The starting design is a 92-residue minibinder that lays its strands against a helix and a neighbouring strand of the target, the Bifidobacterium UPF0102 protein GA0061077_0641.

Target sequence: MDNNIASVQQLTKHYNTKASVEPSEDTEENSLAQLEQKLTAPALSNKQLGAVGEQYAAAWLGKLGWQVLARNWKTRFGELDIIMITDEHIVVFVEVKTRRARRFGTPQEAITSHKQAHLRHAATLWLAGPGKSVYRTGIRFDAMSIHLEGNTPKVQHIPGAF

Starting binder sequence: GYSLTVESIDVNQAYAFPVDEGEDTATRELLAVLNVRDRETGEVEEVAVLVRLHYERDPDTGRFRLVDVELLLGASNVPEEDIVGFLFNELQ

Every structure and binding outcome here comes from computation rather than measurement.

The binder's Y15, F17, L31, A48, L50 and L73 cover a patch that includes the target's R120, H121, T124, L127, F141 and F162. Binder residues E29, E45 and E46 form salt bridges with target residues R120, K132 and R136, respectively. Each mutant is made from, and compared with, the best design so far, called the parent.

## Mutant 1

Problem: The binder's V11, in strand 1, rests on the target's L11, while V33, in strand 2, grazes the target's R136. Are V11I and V33I worth making?

Solution: Probably, yes. A large gain in binding is predicted, and this mutant becomes the parent. The binder shifts, bringing its L50 onto the target's T124 and parting its Q13 from the target's R136. Binder I11 has no lasting contact and I33 only brushes the target's L127 and R136, so the contacts do not explain the gain.

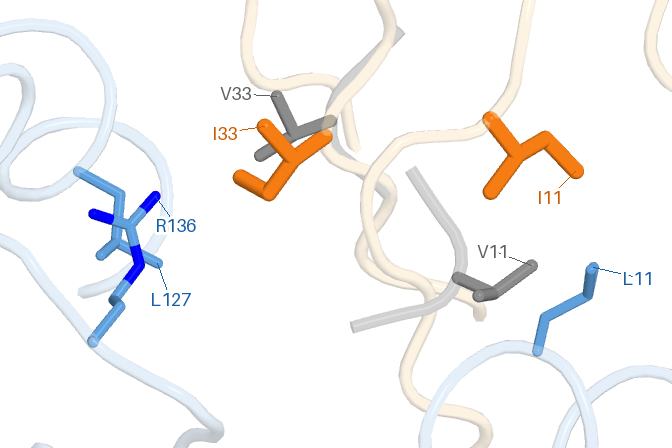
V11I and V33I near target L11, L127 and R136, with the old binder overlaid on the new pose, old side chains gray, new ones orange and target residues blue. In every panel, a dashed line is a polar contact in that particular model; the description keeps to bonds found in a majority of the models.

## Mutant 2

Problem: Neither R28, in the binder's strand 2, nor I83, in its helix, keeps contact with the target. Do R28Q and I83L compromise recognition?

Solution: Yes, predicted recognition suffers, and the parent stays. Binder Q28 skims the target's V8 and Q9, while L83 stays clear. The binder moves and picks up packing on the target's I5, V8 and R120, leaving no evident cause for the decline.

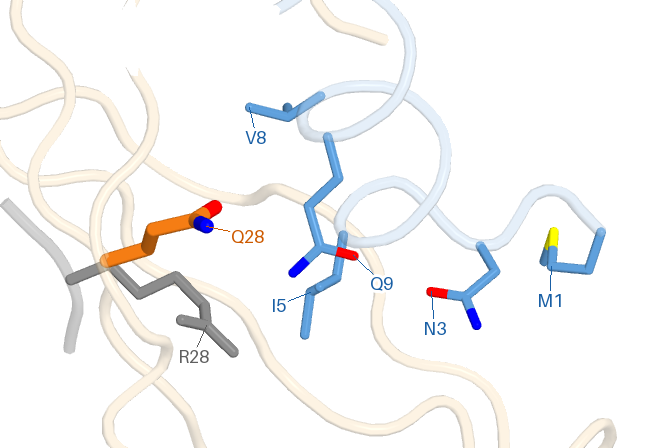
R28Q with target M1, N3, I5, V8 and Q9.

## Mutant 3

Problem: The binder's F64, in strand 4, lacks a steady target contact, as does R28. Where does the R28Q, F64Y mutant land relative to the parent?

Solution: Far below it in predicted binding, so both changes are dropped. Binder Y64 forms a backbone hydrogen bond with the target's N4 and packs against I5, while Q28 again skims V8 and Q9. Binder Y15 loses the target's G138. Contacts near the target's N-terminus may be a poor trade for the parent's fit.

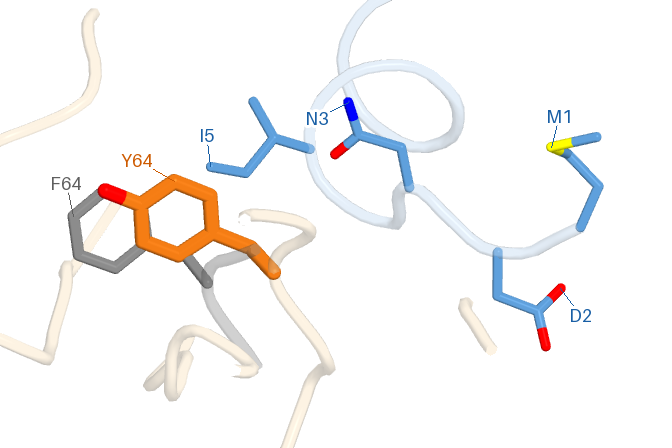
F64Y with target M1, D2, N3 and I5.

## Mutant 4

Problem: The binder's L73, in strand 4, lies against T124 and L125 of the target helix. Is L73E worthwhile?

Solution: Probably, since binding is predicted to rise, and L73E is carried forward. Binder E73 keeps that packing and adds a salt bridge to the target's R76 and a hydrogen bond to H121. Glutamate likely suits the site because its carbon stem covers the helix while its charged tip reaches polar partners.

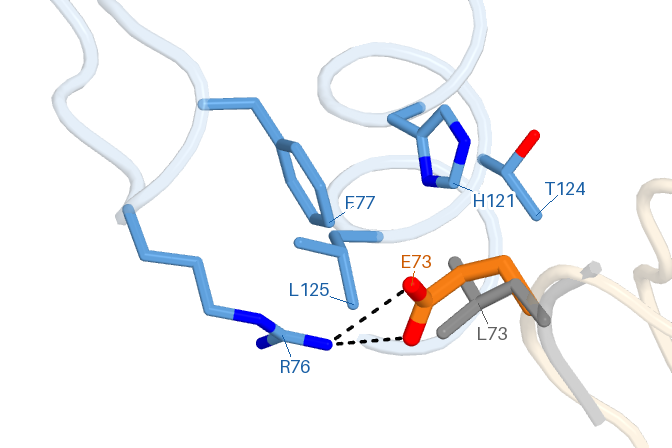
L73E with target R76, F77, H121, T124 and L125.

## Mutant 5

Problem: The binder's E29, in strand 2, pairs with the target's R120, and L72, in strand 4, lightly touches the target's H121. Do E29D and L72G impair recognition?

Solution: Yes, predicted recognition falls sharply, and the parent is kept. No reliable pose emerges. Aspartate has a shorter reach and glycine can loosen a strand, but this pair cannot show which matters.

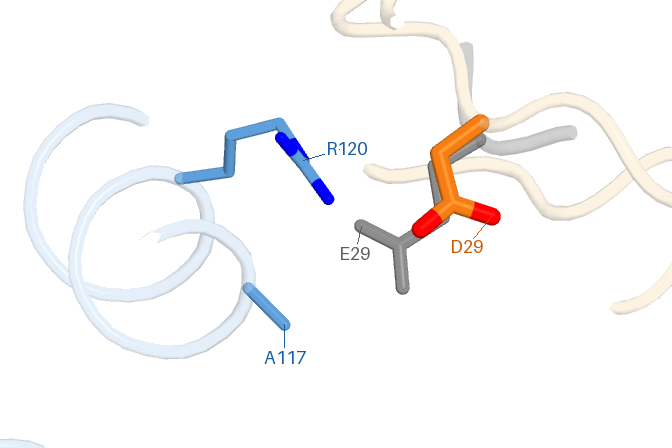
E29D overlaid on the parent's pose, with target A117 and R120.

## Mutant 6

Problem: The binder's R28 still has no regular partner on the target. Where does R28Q alone place against the parent?

Solution: Below it in predicted binding, so R28 stays. The glutamine only grazes the target's V8 and V8's neighbour Q9 as the binder shifts. The contacts offer no clear reason, but this change is unfavorable by itself and may have contributed to the losses in mutants 2 and 3.

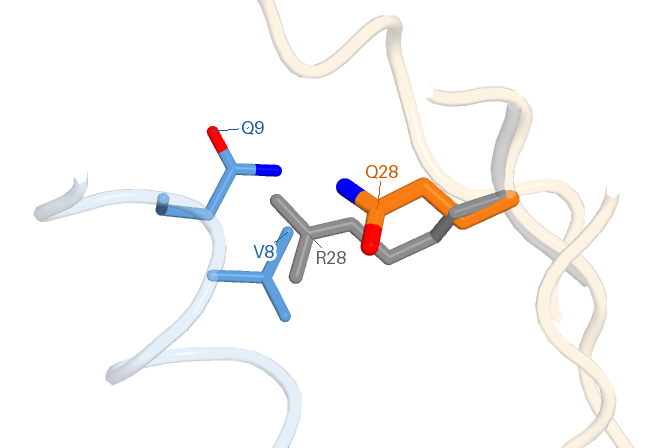
R28Q near target V8 and Q9, with the old binder overlaid on the new pose.

## Mutant 7

Problem: The binder's F17, in strand 1, nestles against the target's R120, F141 and F162. Is F17L worth a try?

Solution: Probably not. Binding is predicted to fall steeply, and F17 is retained. The mutant has no dependable pose. Leucine is hydrophobic too, but probably cannot match the broad, flat face that phenylalanine offers the target's rings and arginine.

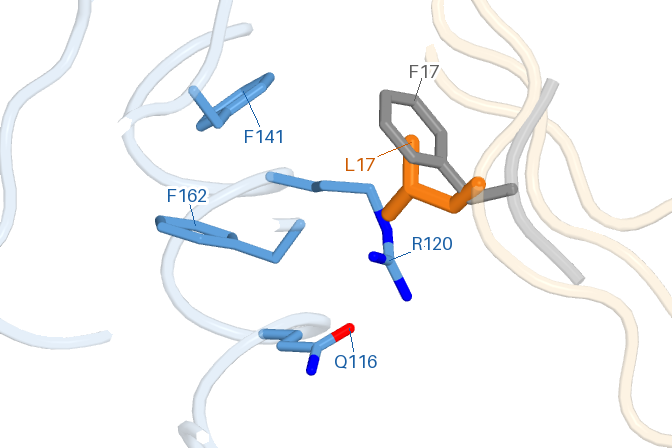
F17L overlaid on the parent's pose, with target Q116, R120, F141 and F162.

## Mutant 8

Problem: The binder's E73 bonds with the target's R76 and H121 and packs on T124 and L125. Does E73Y weaken recognition?

Solution: Yes, greatly, according to the prediction, and the parent stands. Tyrosine keeps the packing but loses the salt bridge and hydrogen bond, and binder L50 leaves the target's R120. Packing alone seems unable to replace the carboxylate.

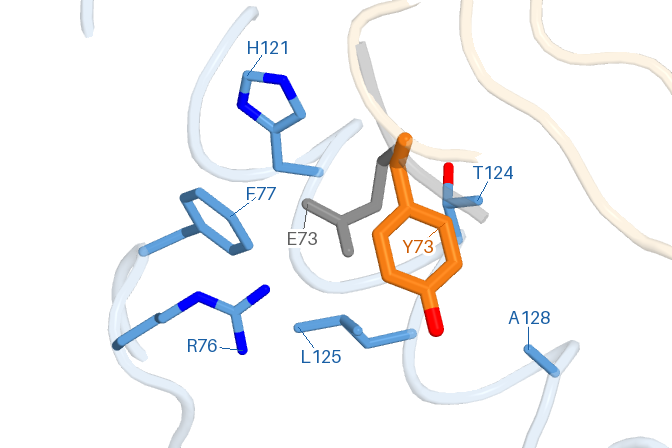
E73Y with target R76, F77, H121, T124, L125 and A128.

## Mutant 9

Problem: With the binder's E73 still paired to the target's R76 and H121, how does E73R compare with the parent?

Solution: Its predicted binding is far lower, so glutamate remains. Arginine still lies on the target's T124 and L125, but puts a positive charge near R76, and the pose shifts. Repulsion probably adds to the cost of the lost polar bonds.

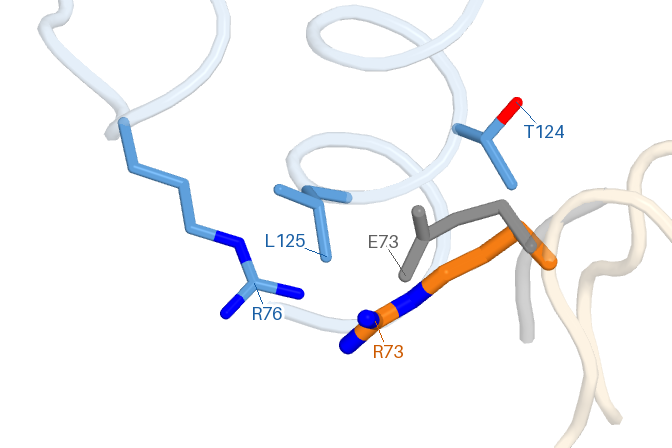
E73R near target R76, T124 and L125, with the old binder overlaid on the new pose.

## Mutant 10

Problem: The binder's E29 bridges to the target's R120, and A48, in strand 3, sits on the target's L127 and A128. Is it worth combining E29D with A48V?

Solution: Probably, yes. Predicted binding improves, making this the parent. In a shifted pose, binder D29 keeps the bridge and also packs on R120, while V48 holds alanine's contacts. Valine favors strands and may fill the space better, though neither change is isolated. Aspartate's acceptance here casts suspicion on L72G in mutant 5.

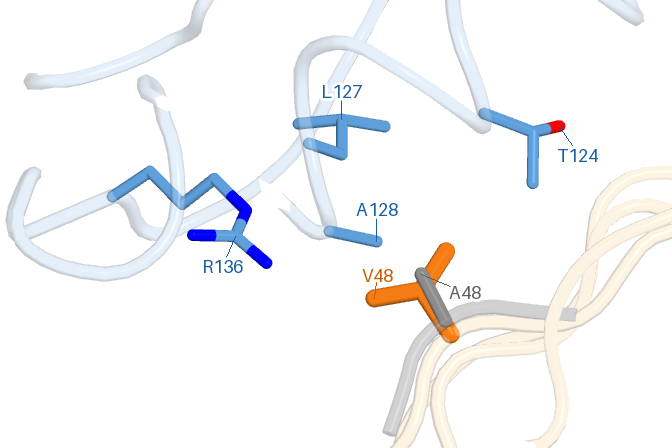
A48V with target T124, L127, A128 and R136.

## Mutant 11

Problem: The binder's F17 still rests among the target's R120, F141 and F162. Does F17H compromise recognition?

Solution: Yes, a large loss is predicted, and the change is discarded. Histidine packs on and hydrogen-bonds to R120 but gives up both target phenylalanines. Binder D29 also loses R120, and E73 loses its bond to the target's H121. A smaller, polar ring appears ill suited to this hydrophobic spot.

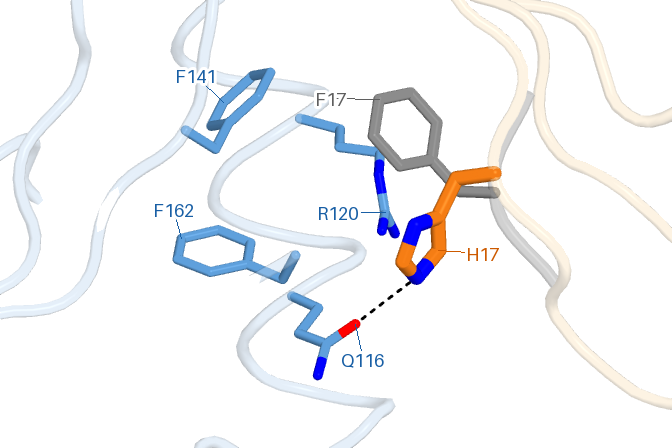
F17H with target Q116, R120, F141 and F162.

## Mutant 12

Problem: The binder's I33 brushes the target's R136, while L50, in strand 3, covers the target's R120, H121 and T124. Where does the I33R, L50F mutant land?

Solution: Far below the parent in predicted binding, so the pair is set aside. No convincing pose is found. Arginine near the target's R136 could be repelled, although the pair does not separate that from the added bulk at binder position 50.

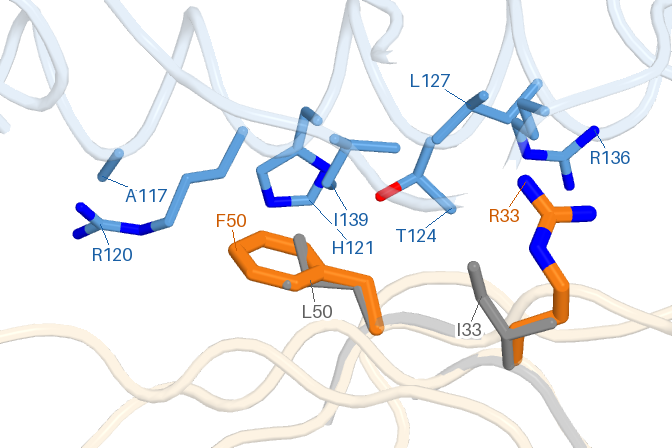
L50F and I33R overlaid on the parent's pose, with target A117, R120, H121, T124, L127, R136 and I139.

## Mutant 13

Problem: The binder's L50 lies on the target's R120, H121 and T124, and F88, in the binder's helix, makes no stable target contact. Are L50F and F88R worth adopting?

Solution: Probably, as stronger binding is expected, and both enter the parent. Binder F50 keeps leucine's partners and R88 stays off the interface. Binder E73 gains packing on the target's H121, while D29 loses R120. The ring may cover the helix more fully, but F88R could also contribute. I33R now looks the likelier problem in mutant 12.

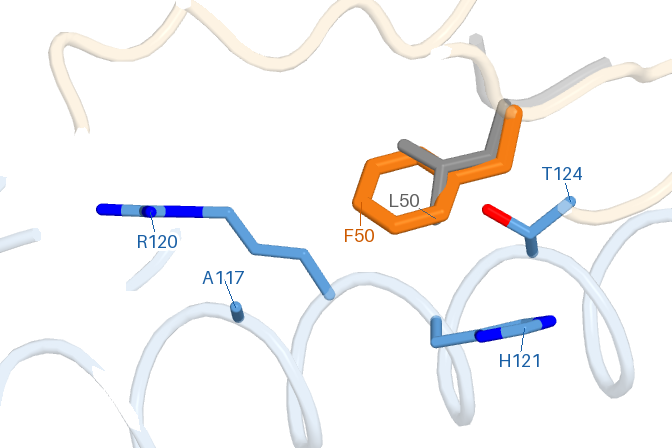
L50F with target A117, R120, H121 and T124.

## Mutant 14

Problem: The binder's Y15, in strand 1, packs on the target's I139 and hydrogen-bonds to its backbone. Binder V48 meets the target's T124, L127 and A128. Do Y15I and V48N harm recognition?

Solution: Yes, severely in the prediction, and neither is kept. The pose becomes uncertain. Isoleucine lacks tyrosine's ring and hydroxyl, and asparagine puts a polar amide on a largely nonpolar patch, so either could be responsible.

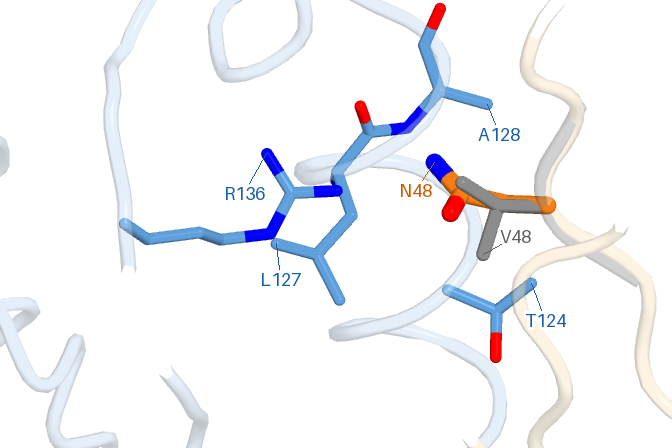
V48N overlaid on the parent's pose, with target T124, L127, A128 and R136.

## Mutant 15

Problem: The binder's L72 just reaches the target's H121, while E73 engages R76, H121, T124 and L125. How does the L72I, E73A mutant rank against the parent?

Solution: Far lower in predicted binding, and the parent holds. Both new side chains pack on H121, but glutamate's other interactions vanish, and binder V48 loses the target's A128. Given mutants 8 and 9, removing the carboxylate is the likelier cause.

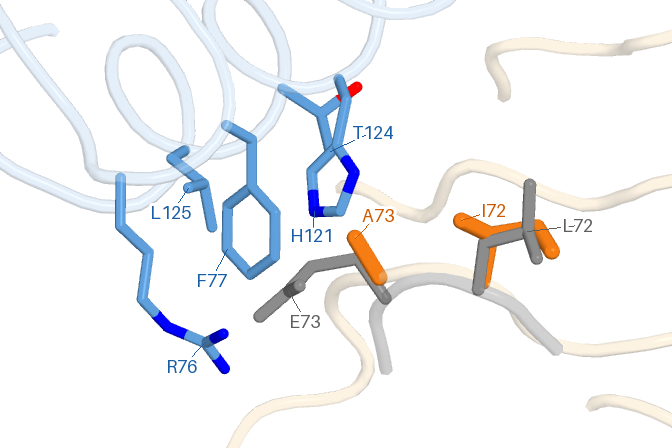
E73A and L72I with target R76, F77, H121, T124 and L125.

## Mutant 16

Problem: The binder's F17 contacts the target's R120, F141 and F162. Binder L31, in strand 2, contacts the target's T124, L127 and I139. Are F17Y and L31Y worth making?

Solution: Probably not. Much weaker binding is predicted, and both are rejected. No trustworthy pose remains. Each change adds bulk and a hydroxyl where space may be tight, though their effects cannot be separated.

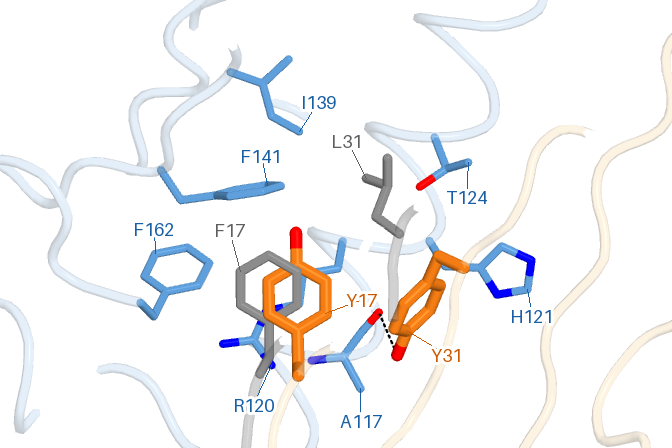
L31Y and F17Y overlaid on the parent's pose, with target A117, R120, H121, T124, I139, F141 and F162.

## What the target wants

The best design overall is mutant 13, carrying V11I, E29D, V33I, A48V, L50F, L73E and F88R. Its predicted binding is far better than the starting design's, and its interface is modelled with confidence.

Final binder sequence: GYSLTVESIDINQAYAFPVDEGEDTATRDLLAILNVRDRETGEVEEVVVFVRLHYERDPDTGRFRLVDVELLEGASNVPEEDIVGFLRNELQ

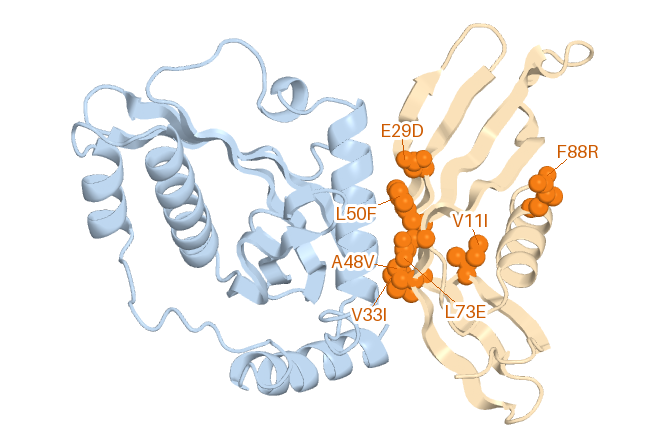
The final complex, with the target pale blue, the binder pale orange and side chains that differ from the start as orange spheres.

The predictions favor a hydrophobic centre with acidic edges. The clearest preferences are phenylalanine at binder position 17, against the target's R120, F141 and F162, and glutamate at 73, reaching the target's R76 and H121. Nonpolar binder residues L31, V48 and F50 cover the target helix from R120 to A128, though the evidence for each comes from paired changes. Binder Q13 and Y15 hydrogen-bond to the target backbone at T137 and I139, while E45 and E46, never varied, pair with the target's K132 and R136.

In the binder, the predictions argue against smaller or polar side chains at 17, neutral or positive ones at 73, and glutamine at 28. More tentatively, they disfavor arginine at 33, glycine at 72, and the pairs Y15I with V48N and F17Y with L31Y. Extra contacts with the target's N-terminus bring no predicted benefit in these mutants.